Engineer: The target is a BLUF domain-containing protein from Sphingobacteriaceae, with this sequence: MYNIIYISTSSQFFDDYTLASILEASRENNKQVNVTGILLYADGTFLQVLEGEKEDVEYIFNKIICDFRHSNIIELVKGPVKNRIFVEWAMGFASANADVLQEFEGYVNPAELRFISDESHTAAMILLQSFVQNNRMN
The starting binder is a nanobody, numbered sequentially along its chain: DVQLVESGGGLVQPGGSLRLSCAASESIFGIRALAWYRQGPGEQRELVAVIIGERMTIYADSVKGRFTISRDNAKNMVYLLMSNLRPEDTAVYYCNRSTLAPWGQGTQVTVSS

A model of the two together, with the target as the first chain:
Amino acid sequence: MYNIIYISTSSQFFDDYTLASILEASRENNKQVNVTGILLYADGTFLQVLEGEKEDVEYIFNKIICDFRHSNIIELVKGPVKNRIFVEWAMGFASANADVLQEFEGYVNPAELRFISDESHTAAMILLQSFVQNNRMN
Amino acid sequence: DVQLVESGGGLVQPGGSLRLSCAASESIFGIRALAWYRQGPGEQRELVAVIIGERMTIYADSVKGRFTISRDNAKNMVYLLMSNLRPEDTAVYYCNRSTLAPWGQGTQVTVSS
């Protein structure tokens, strides 16, 4: 089992419609290669955790590197992990329309992020919770 | 592309303090994440601190509580304030805006007992 955690700068401001489109496309693509994790977006910044087999995670990450919707990628964590934390791939962002967004499969309200996994002390969960707190997504 | 030049390294005693500077050749206003890394003798380069936007900071566990990253967008500067320095903090320190971008020359910090 392998993970990559990275931060990047979005190429533009993304509205809820565009973010929902990213959620739907990425969730299908990652499911097809058994890559799980979570993508957070706030204030022009992406934070993503990717989990899966090394080859699959690297395959998805290489596509992410070439994606024109962001730049300035900083790898925070990269390497083998003992177990998978996330059951599925999900996306979280704060929205005034969170009630409507809850109907999208794979949307996570950032205020409820701590309920996604029981493993609150992993590097992944610590970074995700810090991102939510510092960007006031709750 | 933005060029980043590190400075402010030097020789310091354990427990001492040092402030590193990273000067950008162009505006950093639109660059959301900026980071400091370090590489000790015979070691791999490791992440030390990240600043995202103006307020969000992330630190390696080994430096948390002792180091402070900050940025000044008006001056196109990133800073690393290092306090309570230890011999294991001895390294070449680099700033960068992306793990994939070219690395600068860095600035040497030596903490000598």
Structures and outcomes alike are computed, not measured: each replacement's effect is inferred from how a structure prediction model judges the interface.

Engineer: The first variant is alanine 35 to threonine, in the first CDR loop. Would ordering it give me a better binder than I have now?

Analyst: No, a worse binder is predicted, so the starting design stays the current lead. The binder's Ala35 only grazes the target's Ile74, and the threonine that replaces it can't be placed reliably. Threonine is larger and more polar, which probably suits a spot beside isoleucine less well.

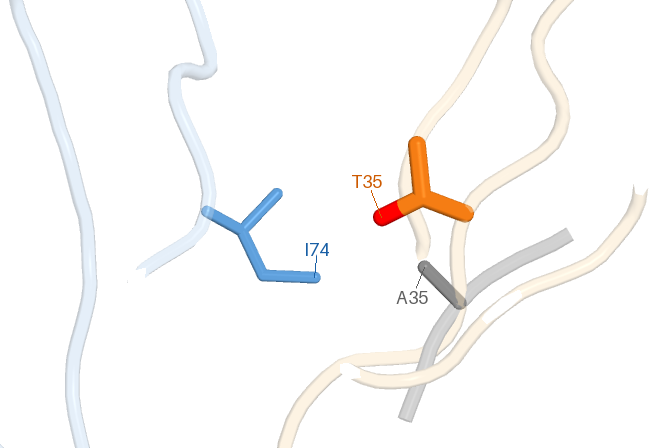
Close-up of alanine 35 to threonine, with the old side chain gray, the new one orange and the target's Ile74 blue. Each close-up shows one of several predicted models, with close polar atoms joined by dashes; only those that persist from model to model count as bonds in the text.

Engineer: Next, a double variant: methionine 56 to leucine in the second CDR loop, with threonine 99 to glutamate in the third. Would this pair disrupt binding to the target?

Analyst: Yes, binding is predicted to weaken, and the lead is unchanged. In the lead, Met56 lies against Ser130, Phe131 and Asn134 of the target. Thr99 pairs backbone to backbone with Ile73, and its side chain hydrogen-bonds to the backbone of Glu75. Neither new side chain settles into a dependable position. The replacements come together, so the loss can't be assigned to either one.

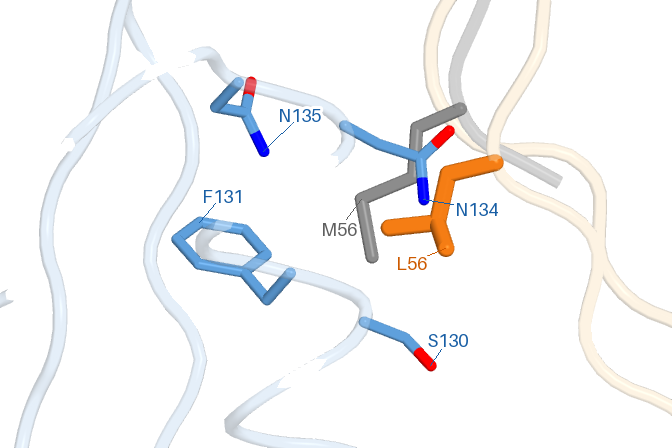
Close-up of methionine 56 to leucine, with the target's Ser130, Phe131, Asn134 and Asn135.

Engineer: Now serine 98 to arginine, in the third CDR loop. Relative to the current lead, is this variant a tighter or a looser binder?

Analyst: Looser, according to the model, so the lead stands. Ser98 sits against the target's Asn72, and its side chain hydrogen-bonds to the backbone of Ile73. The arginine has no trustworthy placement. A likely reason is size: a long side chain has trouble fitting where a short one makes a close hydrogen bond.

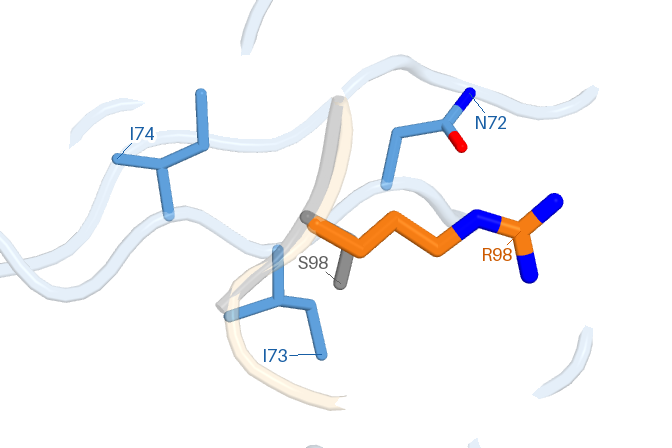
Close-up of serine 98 to arginine, laid onto the earlier design's pose, with the target's Asn72, Ile73 and Ile74.

Engineer: Back to position 35, this time alanine to tyrosine. Would ordering that give me a better binder than I have now?

Analyst: No, the prediction is a worse one, and the lead doesn't change. Ala35 has just a light contact with Ile74, and the tyrosine finds no clear position there. Its large ring is probably too bulky for a place that alanine fills.

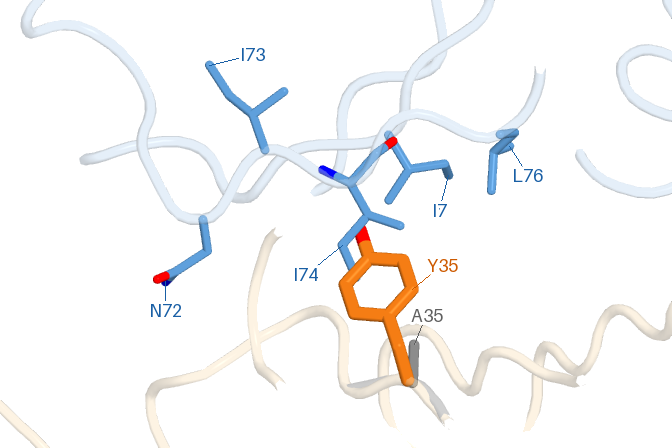
Close-up of alanine 35 to tyrosine, laid onto the earlier design's pose, with the target's Ile7, Asn72, Ile73, Ile74 and Leu76.

Engineer: Consider arginine 97 to tyrosine, in the third CDR loop. Would it disrupt binding to the target?

Analyst: No, it is predicted to enhance binding, and the variant becomes the current lead. Arg97 hydrogen-bonds to Asn72 through its side chain, whereas Tyr97 does so through its backbone. Neighbors shift too. Arg32 gives up its salt bridge with the target's Asp43 and its backbone bond to Thr9, and Ser98 loses its bond to Ile73. In return, Arg32 and Ala33 each gain a backbone hydrogen bond to Asn72, and Ala35 now rests firmly on Ile74. The tyrosine ring has no listed contact of its own, so the gain may come from this resettling.

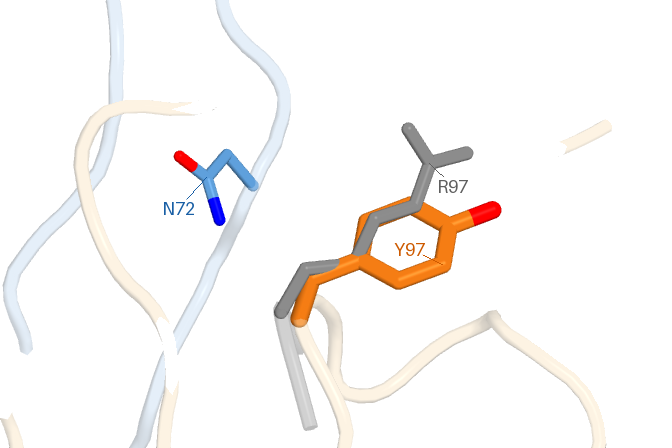
Close-up of arginine 97 to tyrosine, with the target's Asn72.

Engineer: With Tyr97 in place, take threonine 99 to valine. Relative to the current lead, is that variant a tighter or a looser binder?

Analyst: Tighter, by prediction, and it becomes the new lead. Thr99 pairs with Ile73 through its backbone and also hydrogen-bonds to that residue's backbone through its side chain. Val99 keeps the backbone pairing, and its side chain nestles against the target's Ile65 and Ile73. A nonpolar side chain probably suits these two isoleucines.

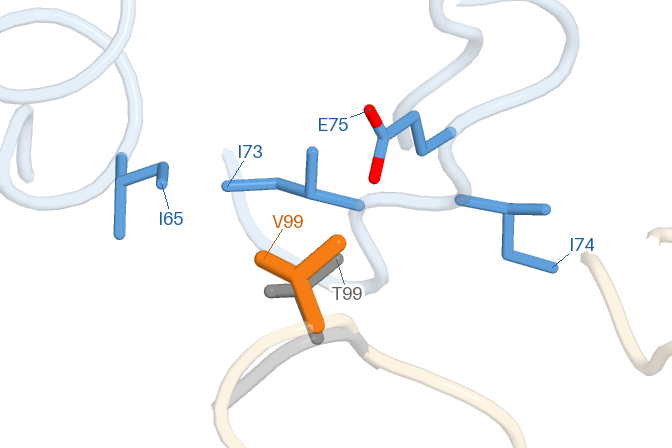
Close-up of threonine 99 to valine, with the target's Ile65, Ile73, Ile74 and Glu75.

Engineer: Now leucine 34 to aspartate, in the first CDR loop. Would ordering it give me a better binder than I have now?

Analyst: No, a far worse binder is expected, and the lead remains. Leu34 makes only slight contact with Ile74, and the aspartate can't be positioned with confidence. A charge is likely unwelcome in nonpolar surroundings, though so slight a contact doesn't account for so large a loss.

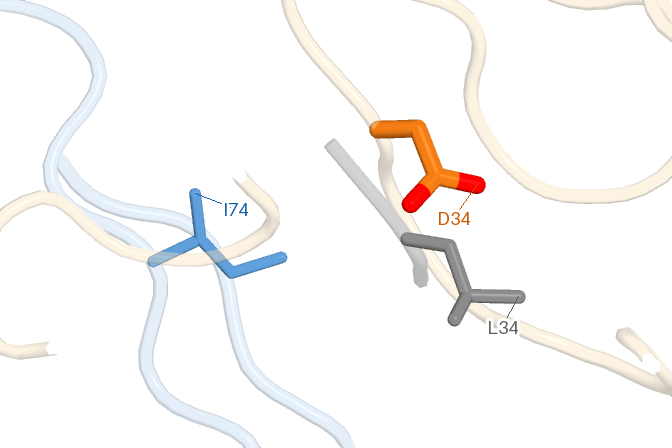
Close-up of leucine 34 to aspartate, with the target's Ile74.

Engineer: Another pair, both in the first CDR loop: isoleucine 31 to asparagine and alanine 35 to glycine. Would they disrupt binding to the target?

Analyst: Yes, the model predicts severe disruption, so the lead is kept. Ile31 brushes Asn72, while Ala35 sits against Ile74. Neither new residue has a reliable placement. Both replacements take away nonpolar surface, which may be the cause, but the pair doesn't show which one matters more.

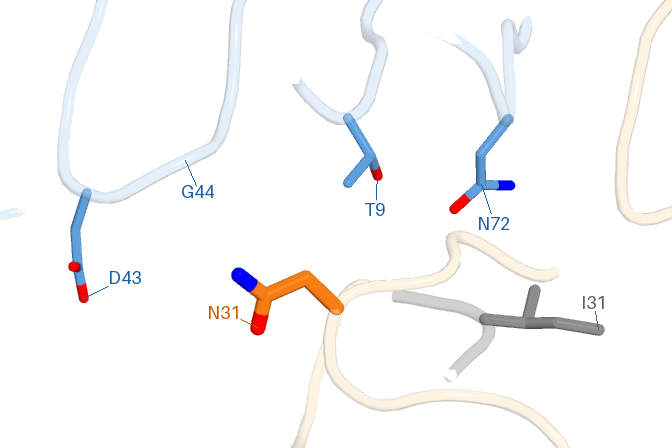
Close-up of isoleucine 31 to asparagine, laid onto the earlier design's pose, with the target's Thr9, Asp43, Gly44 and Asn72.

Engineer: Position 98 again, now serine to aspartate. Relative to the current lead, is this variant tighter or looser?

Analyst: Tighter, the model predicts, and this is the new lead. In the lead before it, Ser98 has only faint contact with Asn72 and Ile73. The aspartate side chain hydrogen-bonds to the backbone of both residues and lies against Asn72, while Ala33 loses its contact with Ile74. Aspartate is short and strongly polar, which probably lets it reach the target's backbone without crowding.

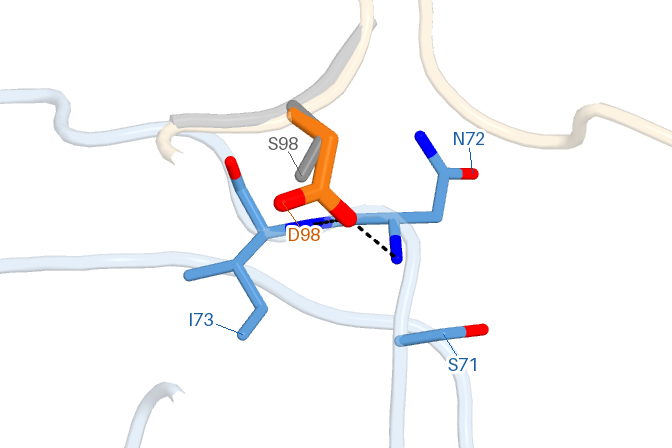
Close-up of serine 98 to aspartate, with the target's Ser71, Asn72 and Ile73.

Engineer: What about valine 99 to glutamate? Would ordering it give me a better binder than I have now?

Analyst: No, an equivalent binder is predicted, so Val99 stays in the lead. Glu99 keeps the backbone pairing and the side-chain contact with Ile73, but loses Ile65. It gains a side-chain hydrogen bond to the backbone of Glu75, yet sits close to that residue's like charge. Ala33 also regains its contact with Ile74. These gains and losses plausibly cancel.

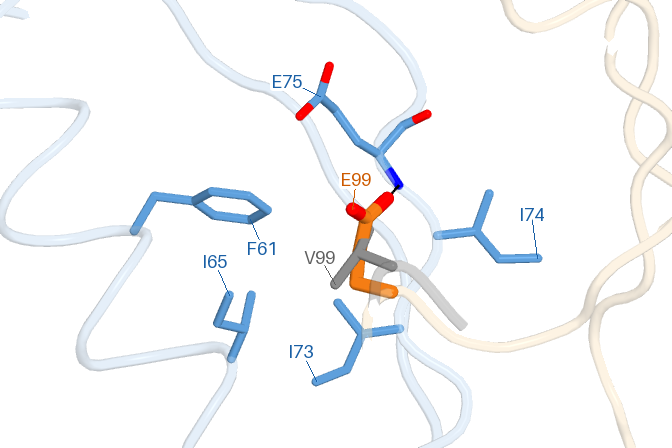
Close-up of valine 99 to glutamate, with the target's Phe61, Ile65, Ile73, Ile74 and Glu75.

Engineer: Next, two at once: isoleucine 52 to valine in the second CDR loop and leucine 100 to phenylalanine in the third. Would they disrupt binding to the target?

Analyst: No, together they are predicted to enhance it, and both carry forward in the new lead. Ile52 rests on the target's Ile7, while the smaller Val52 just skims Ile7 and Thr45. Leu100 and Phe100 both sit against Ile65. The contacts don't explain the gain, and nothing here separates the two replacements.

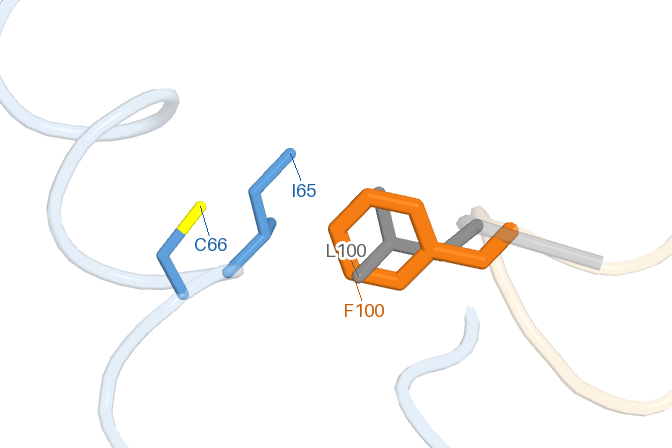
Close-up of leucine 100 to phenylalanine, with the target's Ile65 and Cys66.

Engineer: Now isoleucine 58 to glycine, in the second CDR loop. Relative to the current lead, is it tighter or looser?

Analyst: Much looser, by prediction, and the lead holds. Ile58 lightly touches Ile7, Leu127 and Ser130, whereas Gly58 has no steady contact with the target. Val50 also loses its hold on Ile74, although Val99 gains contact with Glu75. Glycine has no side chain to cover this largely nonpolar patch, which likely explains at least part of the loss.

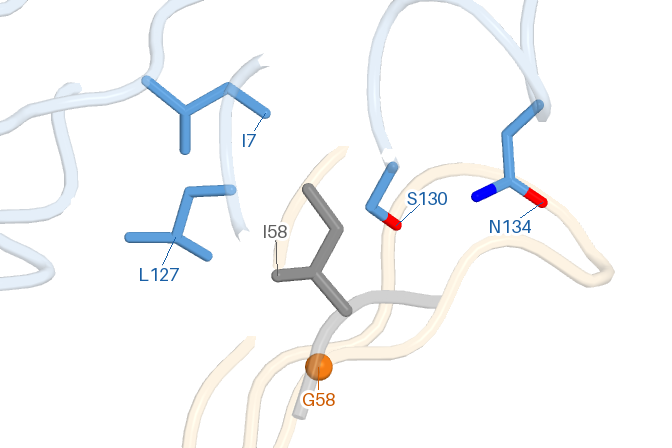
Close-up of isoleucine 58 to glycine, with the target's Ile7, Leu127, Ser130 and Asn134.

Engineer: Try tyrosine 97 to lysine. Would ordering that give me a better binder than I have now?

Analyst: No, the model expects an equivalent binder, so Tyr97 remains. Lys97 keeps the backbone hydrogen bond to Asn72. Elsewhere, Val50 shifts from Ile74 to Leu76, Met56 gains contact with Thr45, and the binder's Asp61 reaches Ile126. Since position 97 meets the target through its backbone, the choice between these two side chains probably matters little.

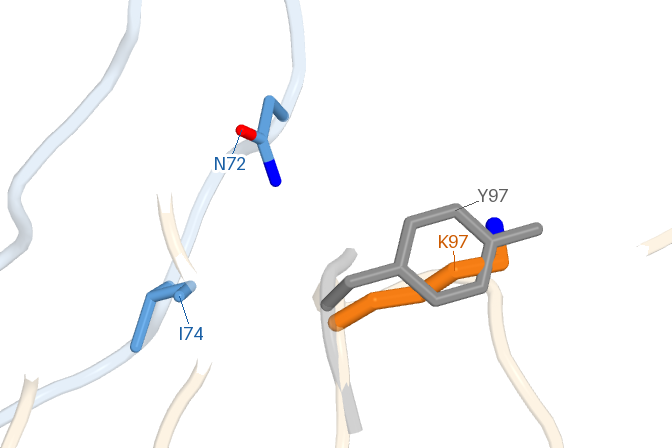
Close-up of tyrosine 97 to lysine, with the target's Asn72 and Ile74.

Engineer: Alanine 35 to threonine again, but now in the current lead. Would it disrupt binding to the target?

Analyst: Yes, strongly, according to the prediction, and the lead keeps Ala35. Here both alanine and threonine rest against Ile74, so a lost contact isn't the explanation. Threonine's added polarity may be poorly tolerated, but the contacts alone don't show why the loss is so large.

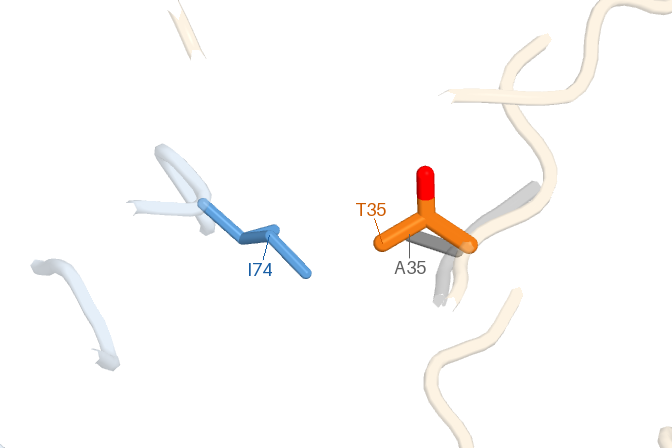
Close-up of alanine 35 to threonine in the later lead, with the target's Ile74.

Engineer: One more pair: alanine 35 to glutamine with tyrosine 97 to leucine. Relative to the current lead, is this variant tighter or looser?

Analyst: Far looser, the model predicts, so neither replacement is kept. The lead has Ala35 against Ile74 and Tyr97 bonded through its backbone to Asn72, and neither new side chain can be placed reliably. Glutamine is longer and more polar than alanine, a plausible source of trouble, but the pair leaves each share unknown.

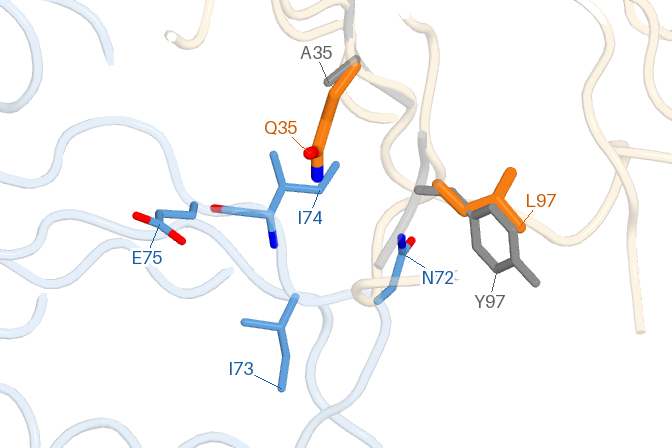
Close-up of alanine 35 to glutamine and tyrosine 97 to leucine, laid onto the earlier design's pose, with the target's Asn72, Ile73, Ile74 and Glu75.

Engineer: Which design is the best overall?

Analyst: The lead carrying Val52, Tyr97, Asp98, Val99 and Phe100, which is predicted to be far better than the start. Its sequence is: DVQLVESGGGLVQPGGSLRLSCAASESIFGIRALAWYRQGPGEQRELVAVIVGERMTIYADSVKGRFTISRDNAKNMVYLLMSNLRPEDTAVYYCNYDVFAPWGQGTQVTVSS

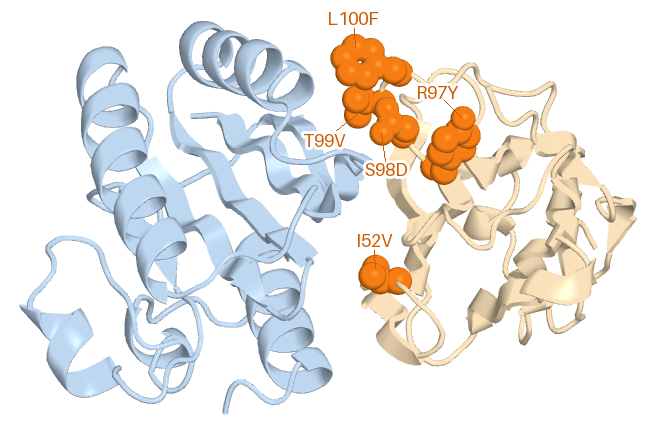
The whole final complex, target pale blue and binder pale orange, with the side chains that differ from the start as orange spheres.

Engineer: So what does this target want from a binder?

Analyst: The predictions favor a third CDR loop that lines up along the target's Asn72 and Ile73. Position 98 wants a short, acidic side chain that bonds to their backbone, not a long arginine. Position 99 pairs with Ile73 through its backbone; valine improves on threonine there, and glutamate only matches valine. Position 97 also works through its backbone and accepts tyrosine or lysine, while leucine is tested only within a losing pair.

Position 35 is the strictest. It wants alanine, small and nonpolar, against Ile74: threonine loses twice and tyrosine once, while glycine and glutamine appear only in losing pairs. Position 58 needs a nonpolar side chain rather than glycine, and position 34 should not carry aspartate. Phe100 against Ile65 and Val52 near Ile7 are favored as a pair, with their separate merits unknown.

Arg32, which is never replaced, bonds to Thr45 and the backbone of Asp43 in the final model, so it is sensible to keep. Met56 rests on Phe131 and Asn134, but its own value is untested. Above all, avoid adding bulk or polarity beside Ile74, and avoid stripping away the nonpolar side chain at position 58.